The target was a carboxymuconolactone decarboxylase-like domain-containing protein from Actinomycetes.

Target sequence: MRRALPGVFPDGDIDLRDGGIADDLLEIGLTSVWGSLWDREGLSPRDRSLVTLSILIALGAESEMRTHFAIGRTNGLTDDEISELIYHAAGYTGFPAATAARNAARAALDS

Starting minibinder sequence: NKEEKEIDKEADELVKYFTSPRMRKIMKKLFKYVAKQAKDAKEMVKEHKEDLKEFKKKGFSDEELAEYIMFLLFRVLKERKKAQ

Predicted starting complex, target first:
């Protein structure tokens, strides 16, 4: 039985579980990350995208990077700002991580 | 219910961009919930259907598409709060 989620799933009328291993993960991510952290007023969605992308670059999480480059553009990051993020990250992560980030950004954003 | 049937049909078309039958089931439920929350469900469907098509052409996996849809749900819920 899944409890109702304040502000996201009032009345608990949706079940995202599929019966597989760790099938609560999608709902946990939706409610805690998107419903709680991203809903906070202290940073704009744009600034939160910069934070998220920086962490993902440091972790080498290429799949998540692609998604969050797309989200970042939707949240207002320009191509120039994305380039500056990658350049800045290279100074702290080194070129291998920055190159992976550049590849992920191009895969997500280039026409 | 005519509107509900239309949303169900549009959800079926949208989830075709996912390859996993399990993921299609989950994303259909999530998409229908998002459409129910949207101020204009038809416009939301049209706009984001094109995004998913483009991302799939770029090689996004089912998990990457799902995360983007969860982001869209967050945006829809914020818009509903503002409109109230």
């Amino acid at each position: 039985m899944r409890r109702a989620l304040p502000g996201v799933f009032p009345d608990g009328d949706i079940d995202l579980r599929d019966g597989g291993i760790a099938d609560d993960l999608l709902e946990i991510g939706l409610t805690s990350v998107w419903g709680s952290l991203w809903d906070r007023e202290g940073l704009s969605p744009r600034d939160r995208s910069l934070v998220t992308l920086s962490i993902l670059i440091a972790l080498g999480a290429e799949s998540e990077m692609r998604t969050h480059f797309a989200i970042g553009r939707t949240n207002g990051l320009t191509d120039d700002e994305i380039s500056e993020l990658i350049y800045h990250a290279a100074g702290y992560t080194g070129f291998p991580a920055a190159t992976a980030a550049r590849n992920a950004a191009r895969a997500a954003l280039d026409s | 219910n005519k509107e509900e049937k239309e949303i169900d049909k549009e959800a079926d078309e949208l989830v075709k961009y996912f390859t996993s039958p399990r993921m299609r089931k989950i994303m259909k439920k999530l998409f229908k919930y998002v459409a129910k929350q949207a101020k204009d469900a038809k416009e939301m469907v049209k706009e984001h259907k094109e995004d998913l098509k483009e991302f799939k052409k770029k090689g996004f996996s089912d998990e990457e598409l799902a995360e983007y849809i969860m982001f869209l749900l967050f945006r829809v819920l914020k818009e509903r709060k503002k409109a109230q």

All structures and changes in binding described here were predicted computationally, and none was measured experimentally.

## Mutant 1: His48Lys + Lys53Glu

In the starting binder, which served as the first baseline, His48 and Lys53 lay on helix 3 without lasting contact to the target. Introducing His48Lys + Lys53Glu raised the predicted affinity, and this mutant became the baseline.

Lys48 only grazed target Thr74, Glu53 stayed clear of the target, and binder Tyr33 lost its hydrogen bond to the backbone of target Val8. The contacts did not explain the gain.

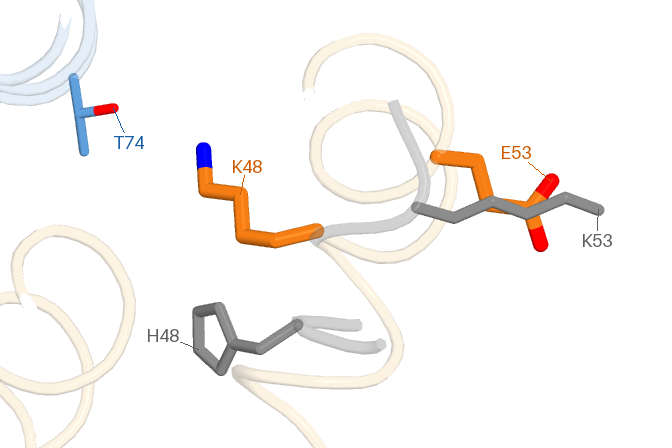
His48Lys + Lys53Glu with target Thr74, showing old side chains in gray, new ones in orange and target residues in blue. Throughout, dashed lines are the polar contacts of just the one model drawn; some don't hold up in repeat predictions, and the text doesn't count them.

## Mutant 2: Tyr33Thr + Lys48Ser + Glu64Leu

Binder Tyr33 (helix 2) rested against target Phe9 and Ile14, and Lys48 grazed target Thr74. Binder Glu64 (helix 4) hydrogen-bonded to target Ser63 and formed a salt bridge with target Arg66. The three mutations severely compromised predicted affinity and were discarded.

Thr33 retained only target Ile14, and Ser48 made no lasting contact. Leu64 still lay against target Ser63 but could form neither side-chain bond. Losing both aromatic packing and a charge pair probably contributed.

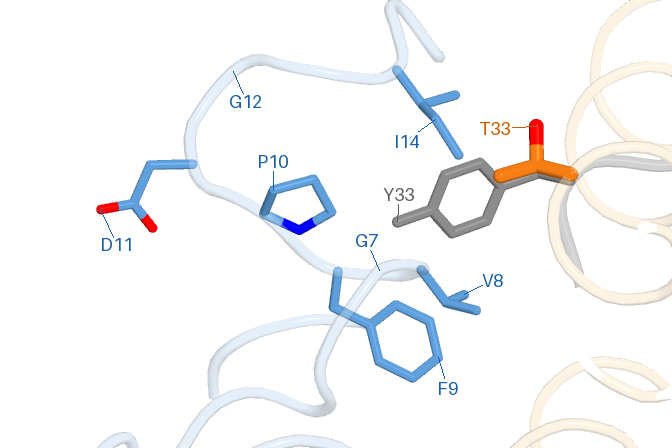
Tyr33Thr with target Val8, Phe9, Pro10 and Ile14.

## Mutant 3: Phe55Asn + Lys58Leu + Lys81Leu

On binder helix 3, Phe55 covered target Ala70, and Lys58 hydrogen-bonded to the backbone of target Ala108 and Asp110. Lys81 (helix 4) brushed target Gly7. As a result of these mutations, computed affinity decreased sharply, and the baseline was retained.

The mutant could not be placed reliably on the target. Plausibly, asparagine was a poor partner for a nonpolar surface, while the leucine side chain at position 58 could not donate hydrogen bonds.

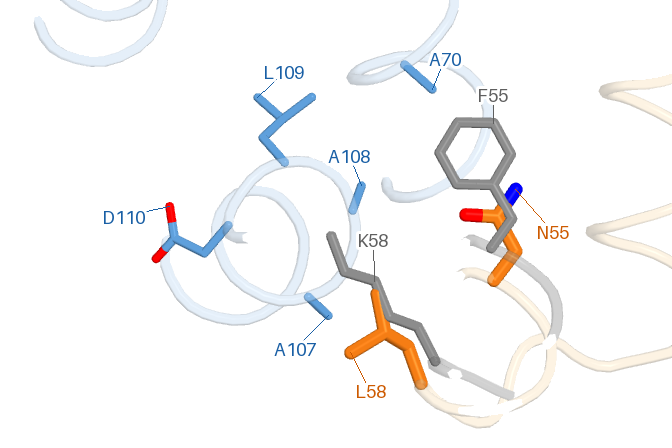
Phe55Asn + Lys58Leu with target Ala70, Ala108 and Asp110.

## Mutant 4: Ile26Glu + Gln37Met + Arg75Ala

All three binder residues made only glancing contacts: Ile26 (helix 2) with target Leu16 and Leu26, Gln37 (helix 2) with target Asp11, and Arg75 (helix 4) with target Thr74 and Asn75. The mutations seemed to diminish predicted affinity greatly and were not kept.

No dependable binding mode emerged. Ile26Glu and Arg75Ala both made the binder more negative, and Glu26 may have been repelled by the target loop carrying Asp15 and Asp18.

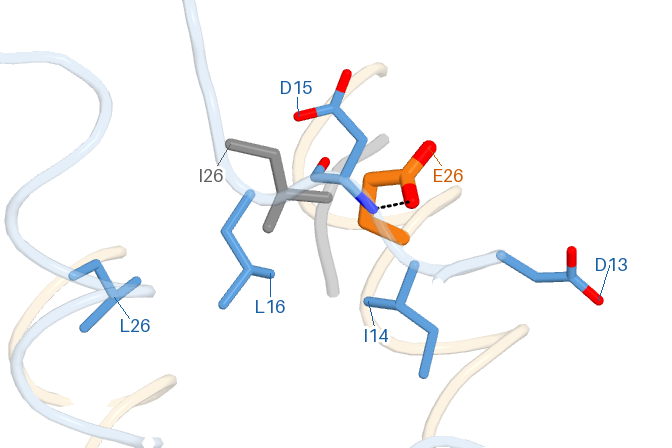
Ile26Glu with target Asp13, Asp15, Leu16 and Leu26.

## Mutant 5: Lys58Val + Glu67Asn + Tyr68Met

Binder Lys58 bonded to the backbone of target Ala108 and Asp110. On helix 4, Glu67 contacted target Trp34, Thr67 and His68, while Tyr68 lay across target Ala70 and Ile71 and hydrogen-bonded to target Thr74. Introducing the three mutations greatly lowered the expected affinity, so the baseline stood.

The modelled complex was too uncertain to assign contacts. Removing the Lys58 amine along with the Tyr68 ring and hydroxyl probably weakened separate attachment points at once.

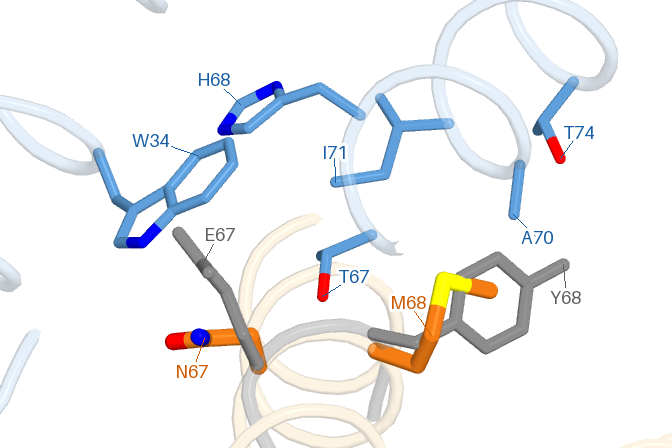
Glu67Asn + Tyr68Met with target Trp34, Thr67, Ala70, Ile71 and Thr74.

## Mutant 6: Leu30Trp + Phe55Thr

Binder Leu30 (helix 2) touched target Phe9, and Phe55 covered target Ala70. The double mutation badly compromised modelled affinity and was dropped.

Trp30 reached target Phe9, Ile14 and Leu30, but Thr55 no longer engaged the target, and binder Tyr68 lost target Ile71 and Thr74. The added packing apparently failed to offset these losses, which either the bulkier or the smaller residue could have caused.

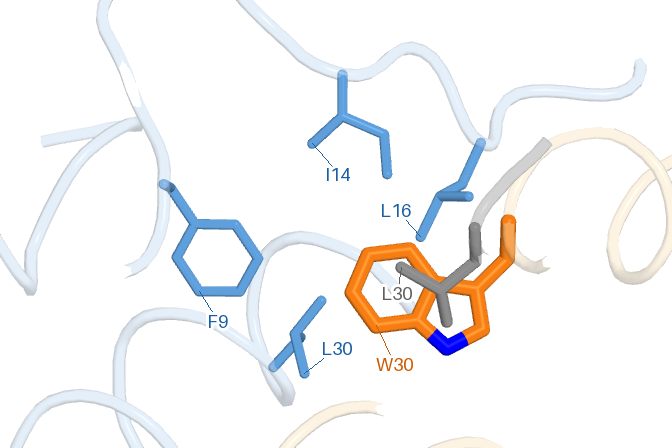
Leu30Trp with target Phe9, Ile14, Leu16 and Leu30.

## Mutant 7: Tyr33Ser + Phe71Tyr + Phe74Lys

Binder Tyr33 rested on target Phe9 and Ile14. On helix 4, Phe71 sat among target Trp34, Ile71, Thr74 and Asn75, and Phe74 met target Val8, Trp34, Gly35 and Asp39. As a result of the mutations, predicted affinity decreased, and none was carried forward.

Ser33 hydrogen-bonded to target Asp11, Tyr71 did so to target Asn75, and Lys74 paired with target Asp39. However, binder Tyr68 again lost target Ile71 and Thr74. Polar bonds must compete with water, and these probably did not repay the lost packing.

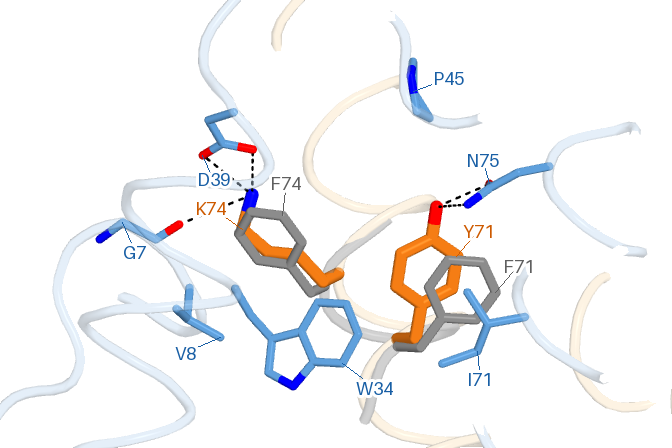
Phe71Tyr + Phe74Lys with target Val8, Trp34, Asp39, Ile71 and Asn75.

## Mutant 8: Lys48Thr + Glu67Pro

Binder Lys48 grazed target Thr74, while Glu67 leaned on target Trp34 and Thr67 and hydrogen-bonded to target His68. Lys48Thr + Glu67Pro seemed to leave predicted affinity about intact, and the baseline was unchanged.

Thr48 made no lasting contact, Pro67 only skimmed the target, and binder Glu54 gained a salt bridge to target Arg73. Tolerance of proline, which usually strains a helix, suggested that the Glu67 contacts were dispensable, although the new bridge may have compensated.

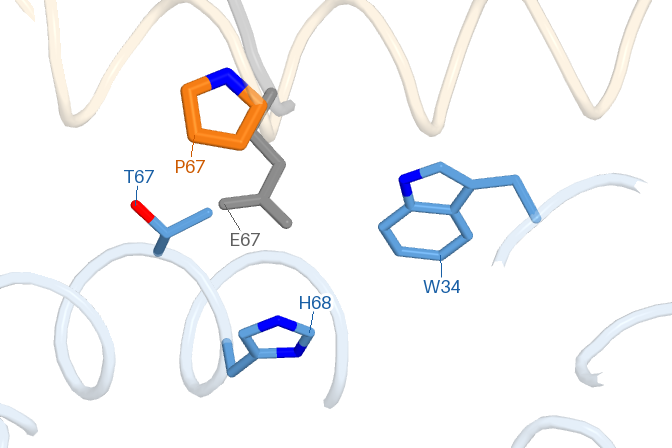
Glu67Pro with target Trp34, Thr67 and His68.

## Mutant 9: Thr19Lys + Ile26Lys

Binder Thr19 lay in a loop without lasting target contact, and Ile26 brushed target Leu16 and Leu26. Introducing Thr19Lys + Ile26Lys raised the computed affinity, and both mutations entered the baseline.

Lys26 formed a salt bridge with target Asp18 and lay against target Leu26, whereas Lys19 remained free. Binder Glu67 also gained a hydrogen bond to target Trp34. Lysine, a hydrocarbon stem with a positive tip, plausibly suited this partly nonpolar, partly acidic patch, although neither mutation was tested alone.

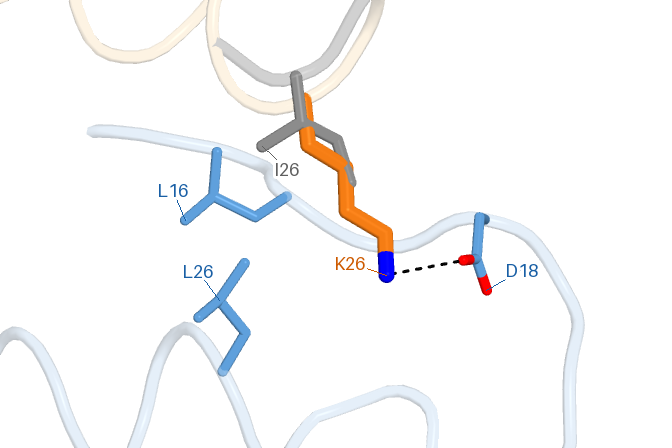
Ile26Lys with target Leu16, Asp18 and Leu26.

## Mutant 10: Tyr68Trp + Phe71Thr

Binder Tyr68 engaged target Ala70, Ile71 and Thr74, and Phe71, one turn along, contacted target Trp34, Ile71, Thr74 and Asn75. The double mutation severely compromised predicted affinity and was rejected.

No trustworthy arrangement of the complex was obtained. Tryptophan may have been too large for the tyrosine site, threonine too small for the phenylalanine site, or both.

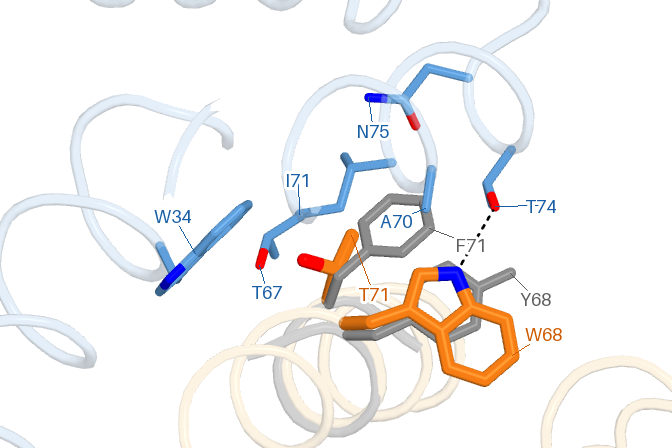
Tyr68Trp + Phe71Thr with target Trp34, Ala70, Ile71, Thr74 and Asn75.

## Mutant 11: Glu67Asp + Leu73Ala

Binder Glu67 touched target Thr67 and hydrogen-bonded to target Trp34, and Leu73 (helix 4) just reached target Phe9. With both side chains shortened, predicted affinity roughly held, and the baseline was kept.

Asp67 retained only target Thr67, Ala73 still skimmed target Phe9, and binder Tyr33 regained packing on Phe9 that it had lost in mutant 9. Neither the bond to target Trp34 nor the bulk of Leu73 appeared essential.

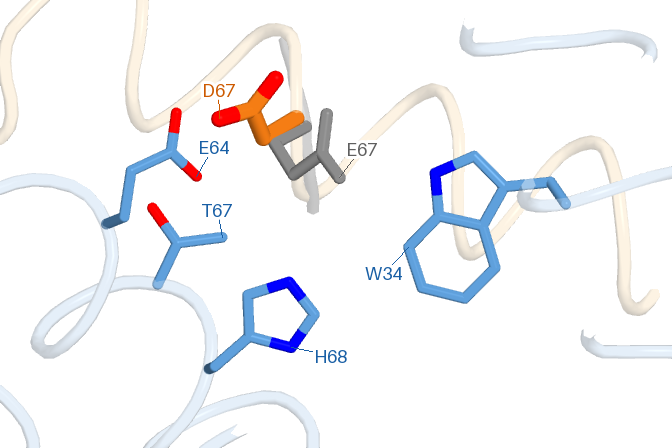
Glu67Asp with target Trp34, Glu64, Thr67 and His68.

## Mutant 12: Leu30His + Phe60Trp

Binder Leu30 now nestled against target Ile14 and Leu30, and Phe60, in the loop before helix 4, lay on target Arg66 and Ala108. Leu30His + Phe60Trp seemed to diminish modelled affinity greatly and was set aside.

The binder's position became uncertain. A polar histidine among aliphatic side chains, or crowding by the larger tryptophan, could have been responsible.

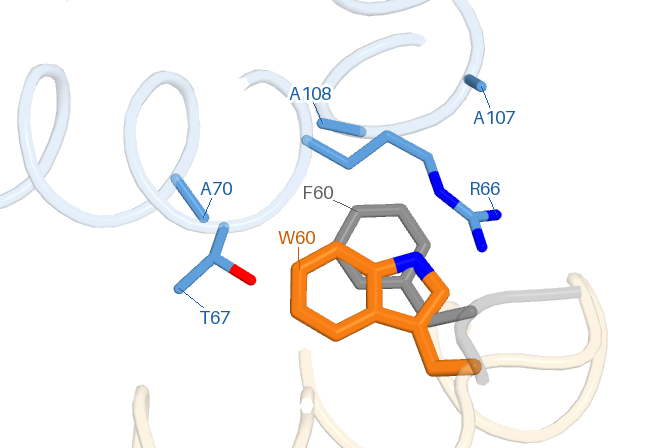
Phe60Trp with target Arg66, Thr67, Ala70 and Ala108.

## Mutant 13: Lys26Gly + Phe74Ile

Binder Lys26 paired with target Asp18, and Phe74 spanned target Val8, Phe9, Trp34, Trp38 and Asp39. Introducing Lys26Gly + Phe74Ile steeply lowered the predicted affinity, and neither was retained.

Gly26 lost the salt bridge, and Ile74 only brushed target Leu5, Leu30 and Trp34. Isoleucine probably could not cover the surface that the flat ring had, and glycine may also have loosened helix 2.

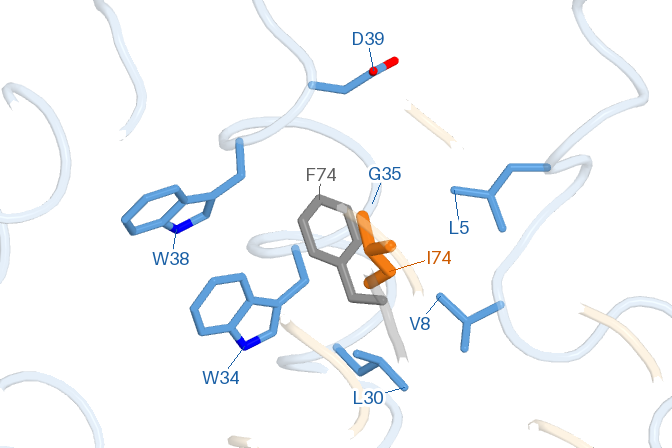
Phe74Ile with target Val8, Leu30, Trp34, Trp38 and Asp39.

## Mutant 14: Lys48Ile + Met70Leu

Binder Lys48 grazed target Thr74, and Met70 (helix 4) fitted against target Leu26 and Leu30. The two mutations heavily compromised computed affinity, leaving the baseline in place.

Leu70 kept both partners, and Ile48 made no lasting contact. Nearby, binder Lys26 lost target Leu26, and binder Leu30 lost target Ile14. Branched leucine may have fitted less well than flexible methionine, but the contacts only partly explained so large a drop, and Ile48 could also have contributed.

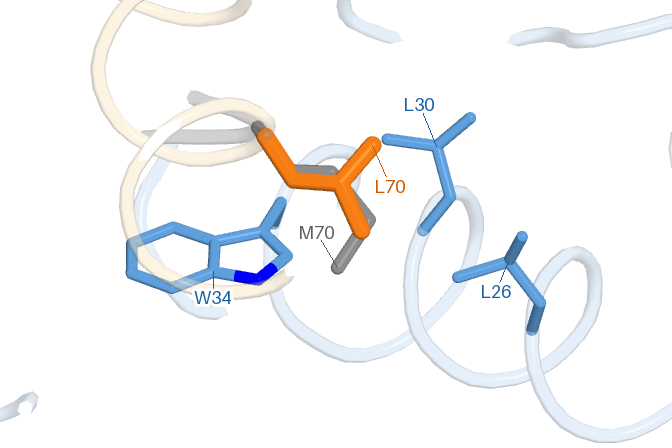
Met70Leu with target Leu26, Leu30 and Trp34.

## Mutant 15: Lys39Pro + Asp40Glu + Arg80Tyr

Binder Lys39 and Asp40, at the start of helix 3, and Arg80, on helix 4, had no persistent target contacts. As a result of the three mutations, predicted affinity increased, and this mutant became the baseline.

The new residues also stayed off the target, and binder Lys81 lost a salt bridge to target Asp39, so the contacts offered no explanation. Proline is often favorable in the first turn of a helix, and the gain may have arisen within the binder's own fold.

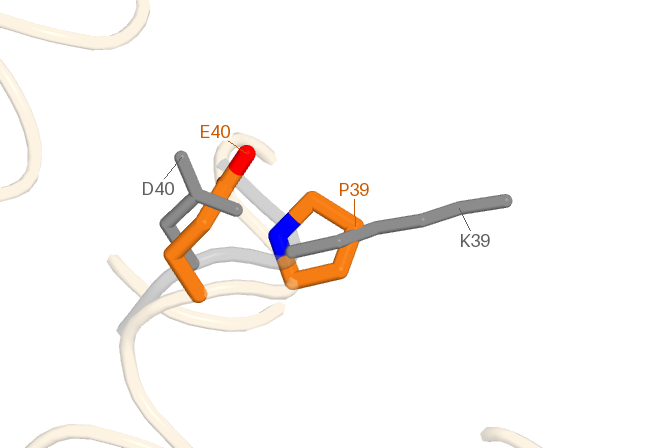
Lys39Pro + Asp40Glu, with no target residue near enough to be drawn.

## Mutant 16: Arg22Lys + Tyr33Lys

On binder helix 2, Arg22 touched target Asp18, while Tyr33 rested on target Phe9 and Ile14 and hydrogen-bonded to target Asp13. Arg22Lys + Tyr33Lys seemed to diminish the expected affinity sharply and was not adopted.

The complex could not be modelled with confidence. Loss of the ring was a likely cause, consistent with the threonine and serine mutants at position 33, although each carried other mutations.

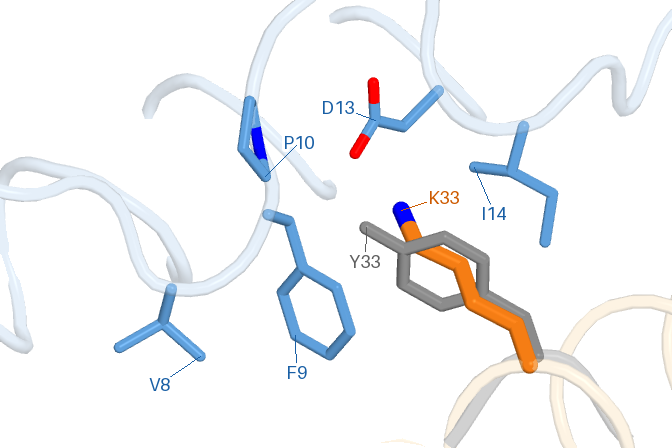
Tyr33Lys laid onto the baseline's pose, with target Phe9, Asp13 and Ile14.

## Mutant 17: Glu67Gln + Tyr68Phe

Binder Glu67 contacted target Trp34 and Thr67, and Tyr68 covered target Ala70 and Ile71 while hydrogen-bonding to target Thr74. Introducing Glu67Gln + Tyr68Phe greatly lowered the predicted affinity, and the baseline was retained.

Gln67 kept the hydrogen bond to target Trp34 but not the packing. Phe68 kept its packing but lacked the hydroxyl needed to bond to target Thr74. Because position 67 had tolerated proline and aspartate, the missing hydroxyl was the likelier cause, though it was not isolated.

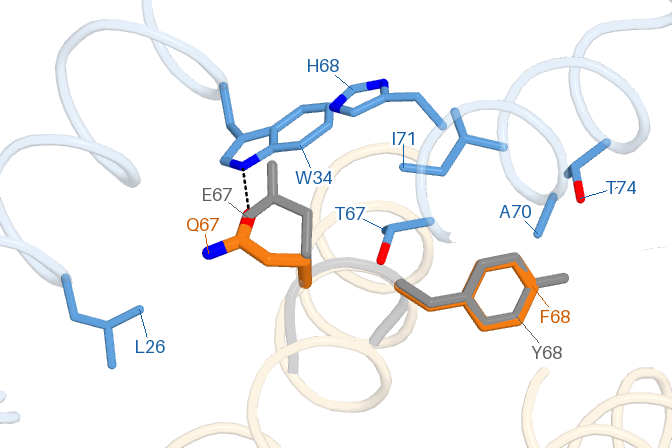
Glu67Gln + Tyr68Phe with target Trp34, Thr67, Ala70, Ile71 and Thr74.

## Final design and target preferences

Mutant 15 was the best design overall, with a predicted affinity far above that of the starting binder. It carried Thr19Lys + Ile26Lys + Lys39Pro + Asp40Glu + His48Lys + Lys53Glu + Arg80Tyr.

Final sequence: NKEEKEIDKEADELVKYFKSPRMRKKMKKLFKYVAKQAPEAKEMVKEKKEDLEEFKKKGFSDEELAEYIMFLLFRVLKEYKKAQ

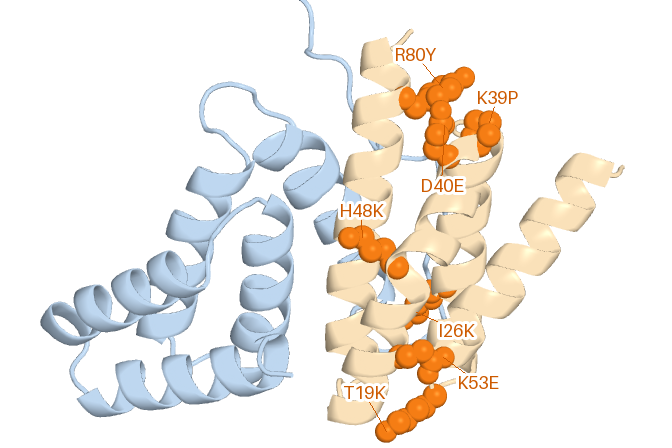
The final complex, with the target in pale blue, the binder in pale orange and side chains that differ from the start as orange spheres.

Because mutations were always made in groups, preferences at single positions remained inferences. The predictions favored a largely aromatic core on binder helix 4. Tyr68 supplied a ring for target Ala70 and Ile71 and a hydroxyl for target Thr74, Phe71 and Phe74 both engaged target Trp34, and flexible Met70 met target Leu26 and Leu30.

On one flank, the predictions favored binder Leu30 and Tyr33 against target Phe9 and Ile14, with positive Arg22 and Lys26 beside target Asp18. On the other, they favored aromatic Phe55 and Phe60 over target Ala70, Arg66 and Ala108, Lys58 as a donor to the target backbone, and acidic Glu64 opposite target Ser63 and Arg66. Binder positions 67 and 73 accepted some smaller residues, and substitutions outside the interface also brought predicted gains.

The predictions disfavored trading interface rings for polar or aliphatic side chains, even when new hydrogen bonds formed, and placing glutamate or glycine at binder position 26. Tryptophan at binder positions 30, 60 or 68, and even the conservative Tyr68Phe and Met70Leu, appeared only in mutants with much weaker predicted binding.